# Designing a minibinder for a DUF4417 domain-containing protein

Target, a DUF4417 domain-containing protein: MRKVFLERNYENINKCIFPGKGIYGIPEIKRETYQGCEWIGFNYVATKKSDREKTGVHFYIDDYQFIRLWNAPDRYIPVLKNYKYVMSPDFSIYADFPAALQIYNHYRKHWFGAYMQLNGIAVIPSICWGTPESFSWCFEGEPTQSVVSVSSVGTQMNRKSREFFLCGYREMLERLQPEQIIFFGKIPEGCQGNIIPVETFSRKFERENTNGW

Starting binder: GTEIEEIIVRGNRLLIRLKPDADDDDYPEFPLAEDEPVEDSDLPDHAPEFQPEGDILDLKARRNGDHLEVRVLEESDRGEKSIETYRLPLTRR

Here is the predicted structure of the unmutated complex.
């Protein structure tokens, strides 16, 4: 019987250490080309049995729904390899968290993104930011002139949140010069670039159930 | 299709163990609506009665009185999508 991974947490460095760039050693994610696909949340990767090779996996779901990915990455690599694309997992950068925890979540996204690329998975960089203070590190390890993914979900609750989103979005455009931007959620006025809007199965499900659930 | 071996409730989360792809401790977690609480002891003692015929692409669950109402976006082998609703009886308190 194999030992369950419950006694020690090596933060995955026992599996691989990527050299990383910059002061925080953030692993790099290599650029990717995008030919389109339907998207499914990570929570459903085991239950979607057909057409995986035509489907991408996103992580625009609550962190608790994919933390198991970090805790046991090798358990999920085999199933993820069957999919056309997998986004880098956007462990949340909450503006009210200490900066060290925000950077750690950015590190985890990049470690797993790089680990997936090492295993032959086509990774779409998911770009995330916090307040403007995060701009000194939140784009580290991201490729330039690549397809990228962004989400506005949870960022449009008030004027201040919208302004923070737009500020980071413009910074992303300037620093990364993305070739295509896969956009989840409502697109705020002022977002420029080659935007490809996406509606997830969850959004379609909610719309088709008229009184939402 | 998808085979479900076990359903567990923890707080506002529904945990589903899938056959044969599940490891011993690997339960995908889904949100459970909070407006009517569900406790794990409210679930039946045996394997869940709902077994979706198609692939599960999305799942929402909430308590509706003495039942857990589960709505599933399913996909057939031919790629046809449908929304199916399942009602799981909850154990009387």
């Amino acid at each position: 019987m194999r030992k369950v991974f419950l006694e020690r947490n090596y933060e995955n460095i026992n599996k691989c250490i990527f050299p990383g760039k910059g002061i925080y050693g953030i692993p790099e994610i290599k650029r990717e080309t995008y030919q389109g696909c339907e998207w499914i949340g990570f929570n459903y990767v085991a239950t979607k049995k057909s057409d995986r090779e035509k489907t991408g996996v996103h992580f625009y779901i609550d962190d608790y729904q994919f933390i198991r990915l970090w805790n046991a990455p090798d358990r999920y690599i085999p199933v993820l390899k069957n999919y056309k694309y997998v986004m880098s997992p956007d462990f949340s950068i909450y503006a009210d968290f200490p900066a060290a925890l925000q950077i750690y979540n950015h590190y985890r996204k990049h470690w797993f993104g790089a680990y997936m690329q090492l295993n032959g998975i086509a990774v779409i960089p998911s770009i995330c930011w916090g307040t403007p203070e995060s701009f000194s590190w939140c784009f580290e390890g991201e490729p330039t002139q690549s397809v990228v993914s962004v989400s506005s979900v949870g960022t449009q609750m008030n004027r201040k949140s919208r302004e923070f989103f737009l500020c980071g979005y413009r910074e992303m455009l300037e620093r990364l010069q993305p070739e295509q931007i896969i956009f989840f959620g409502k697109i705020p006025e002022g977002c420029q670039g080659n935007i490809i809007p996406v509606e997830t199965f969850s959004r379609k499900f909610e719309r088709e159930n008229t009184n939402g659930w | 299709g998808t085979e479900i071996e076990e359903i567990i409730v923890r707080g506002n989360r529904l945990l589903i163990r899938l056959k044969p792809d599940a490891d011993d401790d690997d339960y995908p977690e889904f949100p459970l609506a909070e407006d009517e609480p569900v406790e794990d002891s409210d679930l039946p003692d045996h394997a869940p009665e709902f077994q979706p015929e198609g692939d599960i692409l999305d799942l929402k669950a909430r308590r509706n009185g003495d039942h857990l109402e589960v709505r599933v976006l399913e996909e057939s082998d031919r790629g046809e999508k449908s929304i199916e609703t399942y009602r799981l009886p909850l154990t009387r308190r």

All structures and binding outcomes here are computed predictions, with no experiment behind them.

## Edges of the interface: target E38 and Y64

Let's talk about K81E. It is predicted to hurt binding. On binder strand 6, K81 forms a salt bridge with target E38 and lies against F201. Glutamate would put like charges together, which probably explains why the design cannot be placed reliably on the target. The starting binder remains the running best.

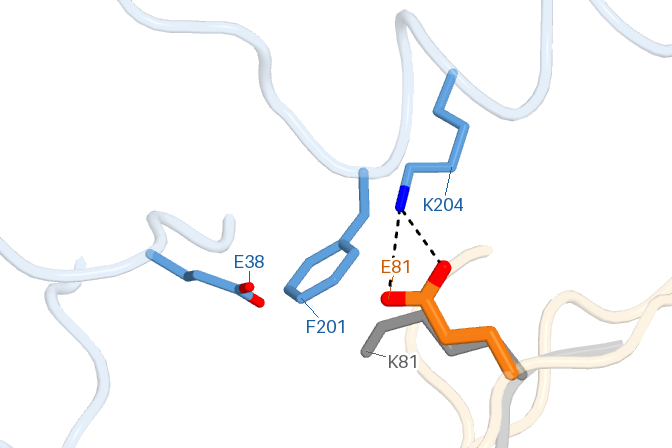
K81E near target E38, F201 and K204, with the old side chain gray, the new one orange and target residues blue. The close-ups each come from a single predicted structure, whose polar contacts are dashed; the text follows the consensus of the predictions, so the two can differ.

E29Q+K81R, applied to the starting binder, yields tighter predicted binding. On strand 3, Q29 keeps the glutamate's backbone hydrogen bonds to target N43 and Q65 and its contact with Y64. R81 preserves the E38 salt bridge and F201 contact, despite nearing the positive target K204. Binder D26 also gains a salt bridge with target R75. Neither edit can be credited alone, and both carry forward.

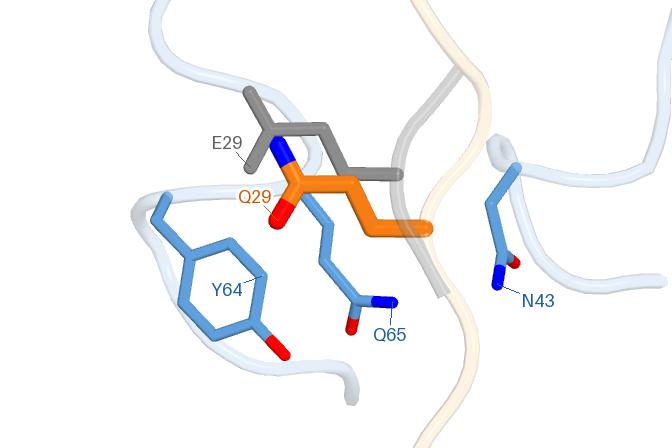
E29Q with target N43, Y64 and Q65.

## Around target Y44 and T47

Model output for D23A+D58R: greatly impaired binding. Binder D23, in a loop, has no lasting target contact in the running best. D58, on strand 4, hydrogen-bonds to target Y44 and nestles against Y44, F201, S202 and F205. No dependable complex emerges. A long, positive arginine may not fit this enclosed spot, although D23A could contribute. Both edits are dropped.

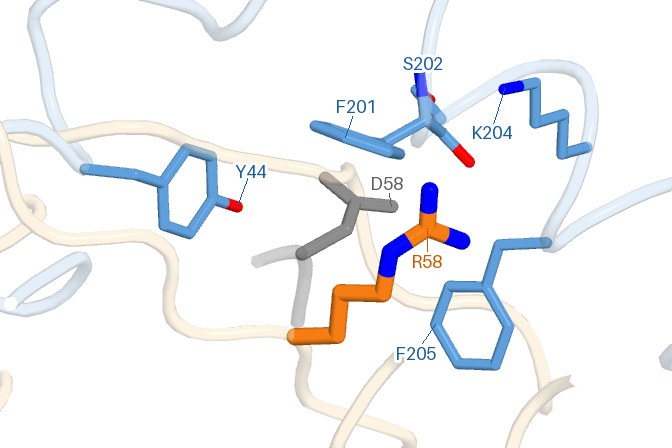
D58R laid onto the earlier pose, with target Y44, F201, S202, K204 and F205.

Now consider R13Y+I56E. It is predicted to hurt binding severely. Binder R13, on strand 2, rests against target Y64. I56, on strand 4, lies against target Y44 and T47, and its backbone hydrogen-bonds to T47. The new design's placement is uncertain. Putting a charge in this hydrophobic contact is a plausible cause, but R13Y cannot be excluded. Neither edit is kept.

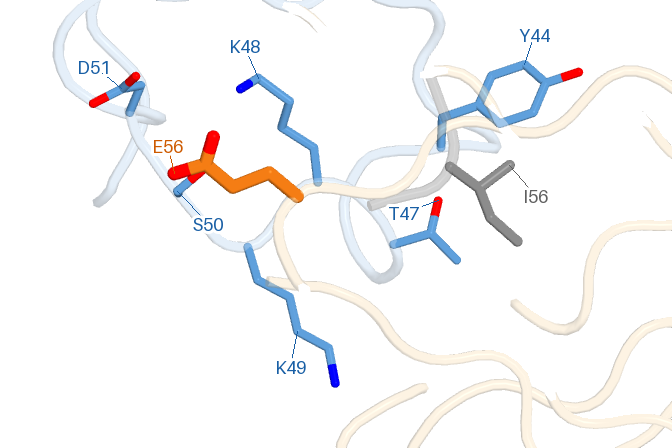
I56E laid onto the earlier pose, with target Y44, T47, K48, K49, S50 and D51.

P28L, applied to the running best, yields tighter predicted binding. On binder strand 3, proline only grazes target N43, while leucine also brushes T47 and R68. Elsewhere, binder I83 loses contact with target E208. These light touches do not clearly explain the gain, though leucine may suit a strand better than the rigid proline. P28L carries forward.

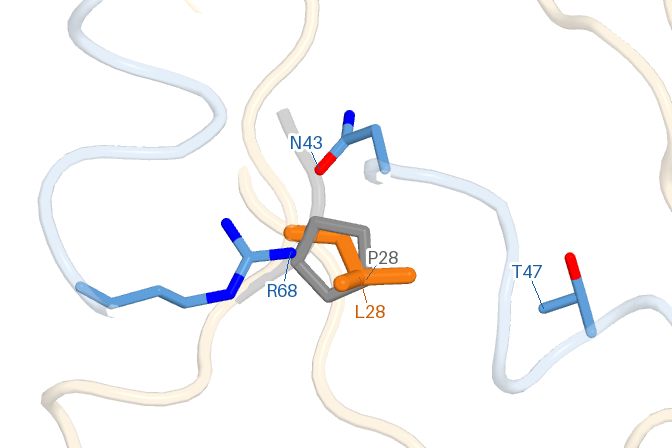
P28L with target N43, T47 and R68.

## The binder's sheet and the target's F201–W213 stretch

Model output for G11D+L73K: much weaker binding. Binder G11 sits in a loop without lasting target contact, while L73, on strand 5, leans on target F201. The design finds no reliable position. A charged lysine may be a poor substitute against that aromatic ring, or the loop may need glycine's flexibility. Both edits are discarded.

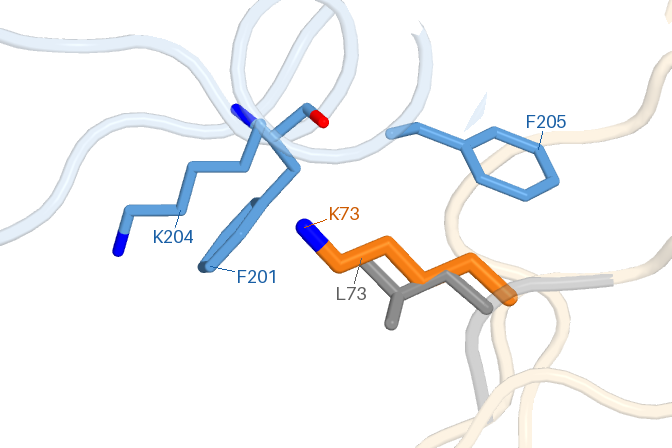
L73K laid onto the earlier pose, with target F201, K204 and F205.

Let's turn to E84R. It is predicted to hurt binding badly. Binder E84, on strand 6, makes no persistent contact with the target, yet reversing its charge leaves the complex poorly defined. The contacts do not explain this; an effect within the binder is possible. The running best stands.

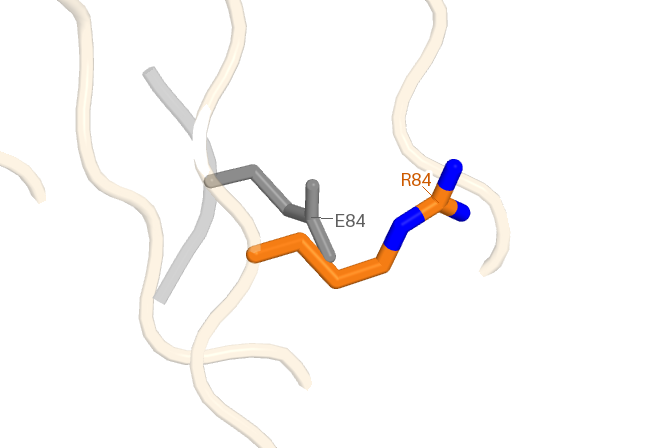
E84R, with no target residue close enough to be drawn.

A61P+R62Q, applied to the running best, yields far looser predicted binding. Both positions lie on binder strand 4. A61 just brushes target W213, while R62 rests on that ring and hydrogen-bonds to the G212 backbone. No trustworthy arrangement results. Proline lacks a backbone NH and may disrupt the strand, and glutamine has less reach than arginine. Either could matter, and neither is kept.

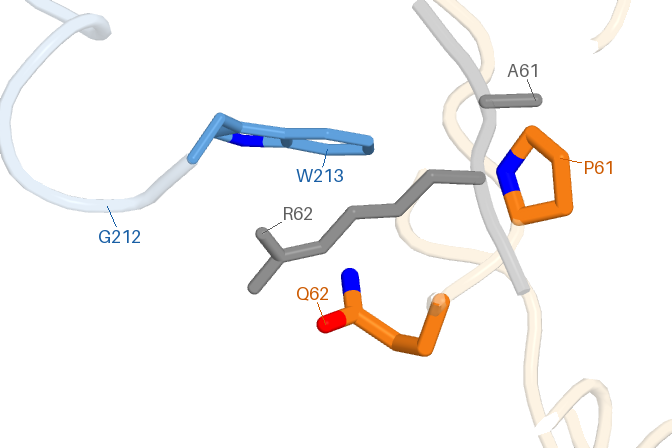
A61P+R62Q laid onto the earlier pose, with target G212 and W213.

Model output for R71Y: sharply impaired binding. On binder strand 5, R71 lies against target F205 and W213. Tyrosine might seem a natural partner for these rings, but the design cannot be positioned with confidence. The site may need a flexible, positive side chain more than another rigid ring. The edit is dropped.

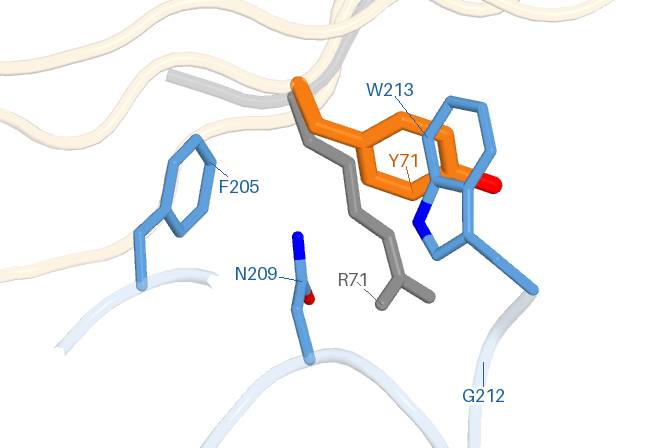
R71Y laid onto the earlier pose, with target F205, N209, G212 and W213.

Next comes P44T+R71K. It is predicted to help binding greatly. Binder position 44, in helix 1, has no lasting target contact with either residue. K71 retains the contacts with target F205 and W213 and adds a hydrogen bond to the G212 backbone, consistent with a flexible, positive chain suiting this site.

Farther away, binder D23 gains a salt bridge with target R52 and contacts with A46 and V79. The binder gives up its D26 hydrogen bond to Y76, F30 contact with N43 and K60 salt bridge with E206. The two edits' contributions cannot be separated, and both carry forward.

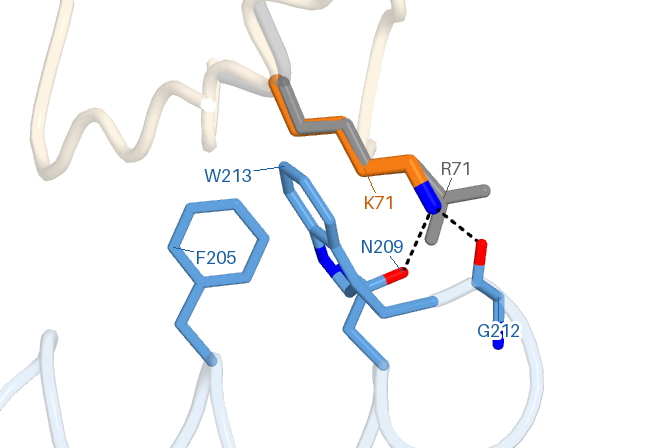
R71K with target F205, N209, G212 and W213.

L57I, applied to the new running best, yields looser predicted binding. On binder strand 4, isoleucine keeps leucine's contacts with target K48 and F201 and also reaches I40. Binder F30 regains target N43, and D58 bonds to the S202 backbone. However, hydrogen bonds from binder D55 to S50, I56 to the T47 backbone and K60 to S202 disappear. Branching closer to the backbone may nudge the strand out of position. L57 stays.

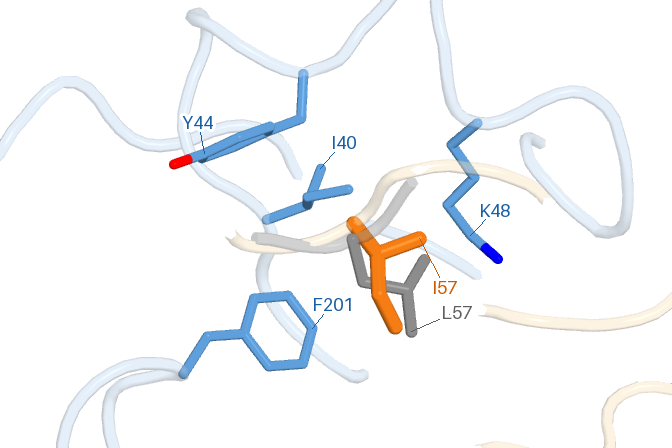
L57I with target I40, Y44, K48 and F201.

## The acidic loop and the strands facing target Y44 and Y64

Model output for D24E+F30M: impaired binding. In the binder's acidic loop, D24 forms a salt bridge with target R68 and both touches and hydrogen-bonds to Y76. The longer E24 holds none of these. On strand 3, F30 sits against target Y44, whereas methionine only skims Y44, Y64 and Q65.

Binder D23 trades target A46, R52 and V79 for a salt bridge with R75, while D26 bonds to Y76 and L28 meets Y44. These gains apparently fail to compensate. Both edited sites lose contacts, so either may be responsible, and neither edit is retained.

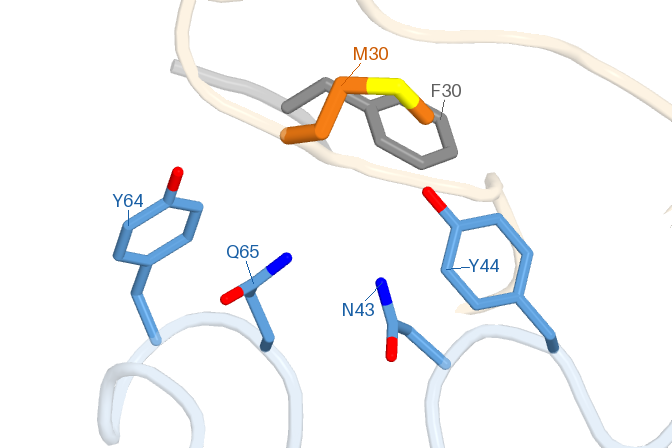
F30M with target N43, Y44, Y64 and Q65.

Let's talk about G1N+F30Y. It is predicted to hurt binding. Binder G1 makes a backbone hydrogen bond to target K49, which N1 merely grazes. Y30 keeps the contact with target Y44, touches N43 and hydrogen-bonds to its backbone. Binder D26 gains a bond to target Y76, but D23 again loses A46, R52 and V79. The losses may outweigh the new bonds, though tyrosine's own effect is unresolved. Both edits are set aside.

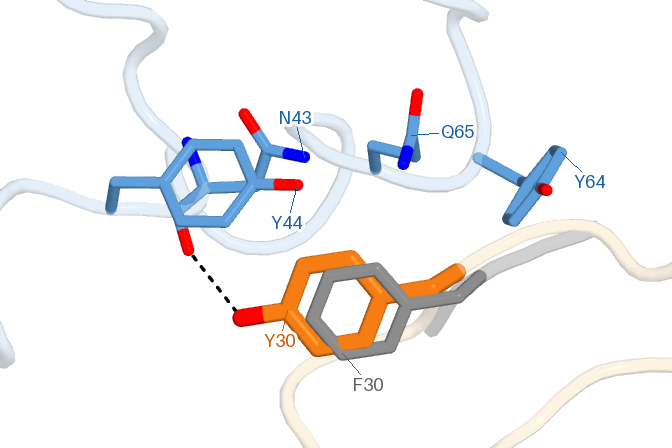
F30Y with target N43, Y44, Y64 and Q65.

L59F, applied to the running best, yields a much looser binder in the prediction. On binder strand 4, both residues lie against target Y44 and make a backbone hydrogen bond to it. The differences arise elsewhere: binder L18 loses target T47, and D23 loses A46 and R52. New links from binder D23 to R75, D26 to Y76 and F30 to N43 appear instead. The bulkier ring may shift the binder, although the contacts do not fully explain so large a drop. L59 stays.

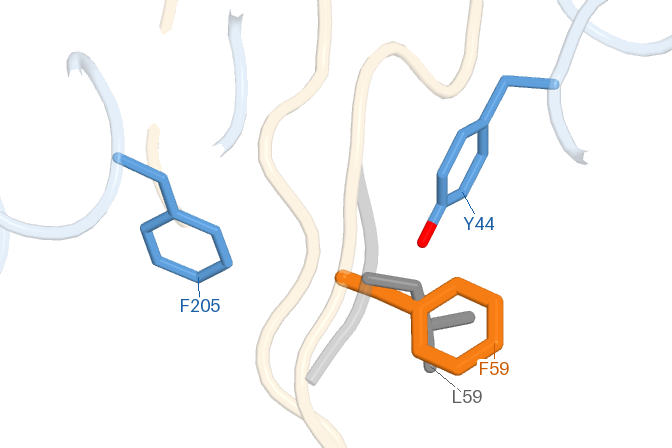
L59F with target Y44 and F205.

Model output for Q29L+P31I: greatly impaired binding. On binder strand 3, Q29 makes backbone hydrogen bonds to target N43 and Q65 and rests on Y64, while P31 lightly touches Y64 and Q65. The design has no dependable placement. Leucine could in principle make the same backbone bonds, so lost polarity or the loss of proline's constraint may be the cause. Neither edit is kept.

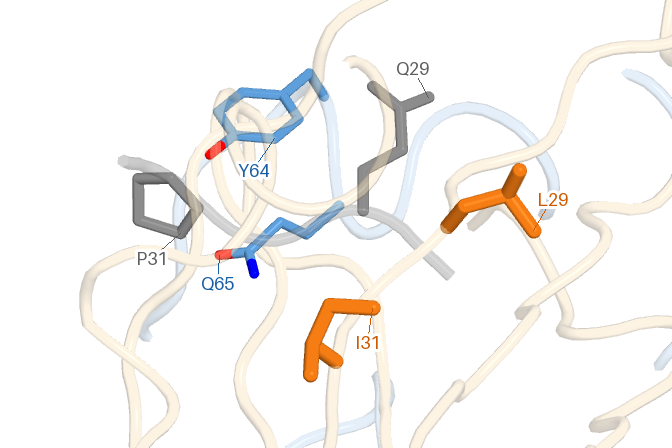
Q29L+P31I laid onto the earlier pose, with target Y64 and Q65.

## The whole interface

The best design overall carries P28L+E29Q+P44T+R71K+K81R. Its interface is modelled with confidence, and it is predicted to bind far better than the starting binder.

Final binder: GTEIEEIIVRGNRLLIRLKPDADDDDYLQFPLAEDEPVEDSDLTDHAPEFQPEGDILDLKARRNGDHLEVKVLEESDRGERSIETYRLPLTRR

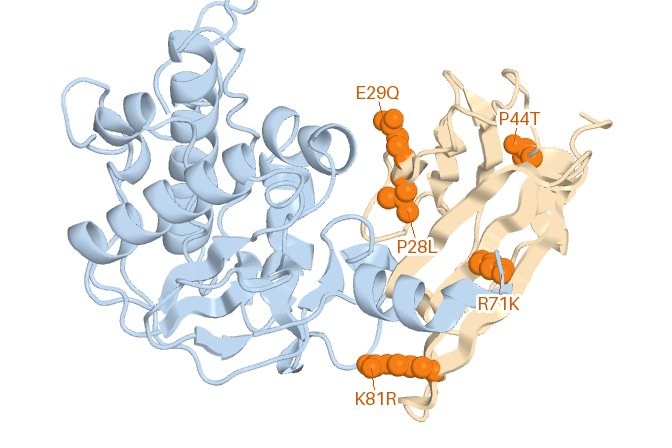
The final complex, with the target pale blue, the binder pale orange and side chains that differ from the start as orange spheres.

The predictions favor an intact binder strand 4 against target Y44, T47 and K48–S50. Here D55 and D58 supply short, hydrogen-bonding side chains, and I56, L57 and L59 supply aliphatic ones. Even L57I and L59F are disfavored, so shape appears to matter as much as hydrophobicity.

Along the target's F201–W213 stretch, the favored design pairs hydrophobic L73 and I83 with long, positive K60, R62 and K71, and places a positive residue at 81 opposite target E38. It also presents acidic D23, D24 and D25 to target R52, R68 and R75, with F30 on Y44 and polar Q29 beside Y64.

The predictions argue against a negative charge at binder position 81, tyrosine at 71 and arginine at 84, even though 84 lies off the interface. On the weaker evidence of paired edits, they also discourage a charge at 56 or 73, arginine at 58 and proline at 61.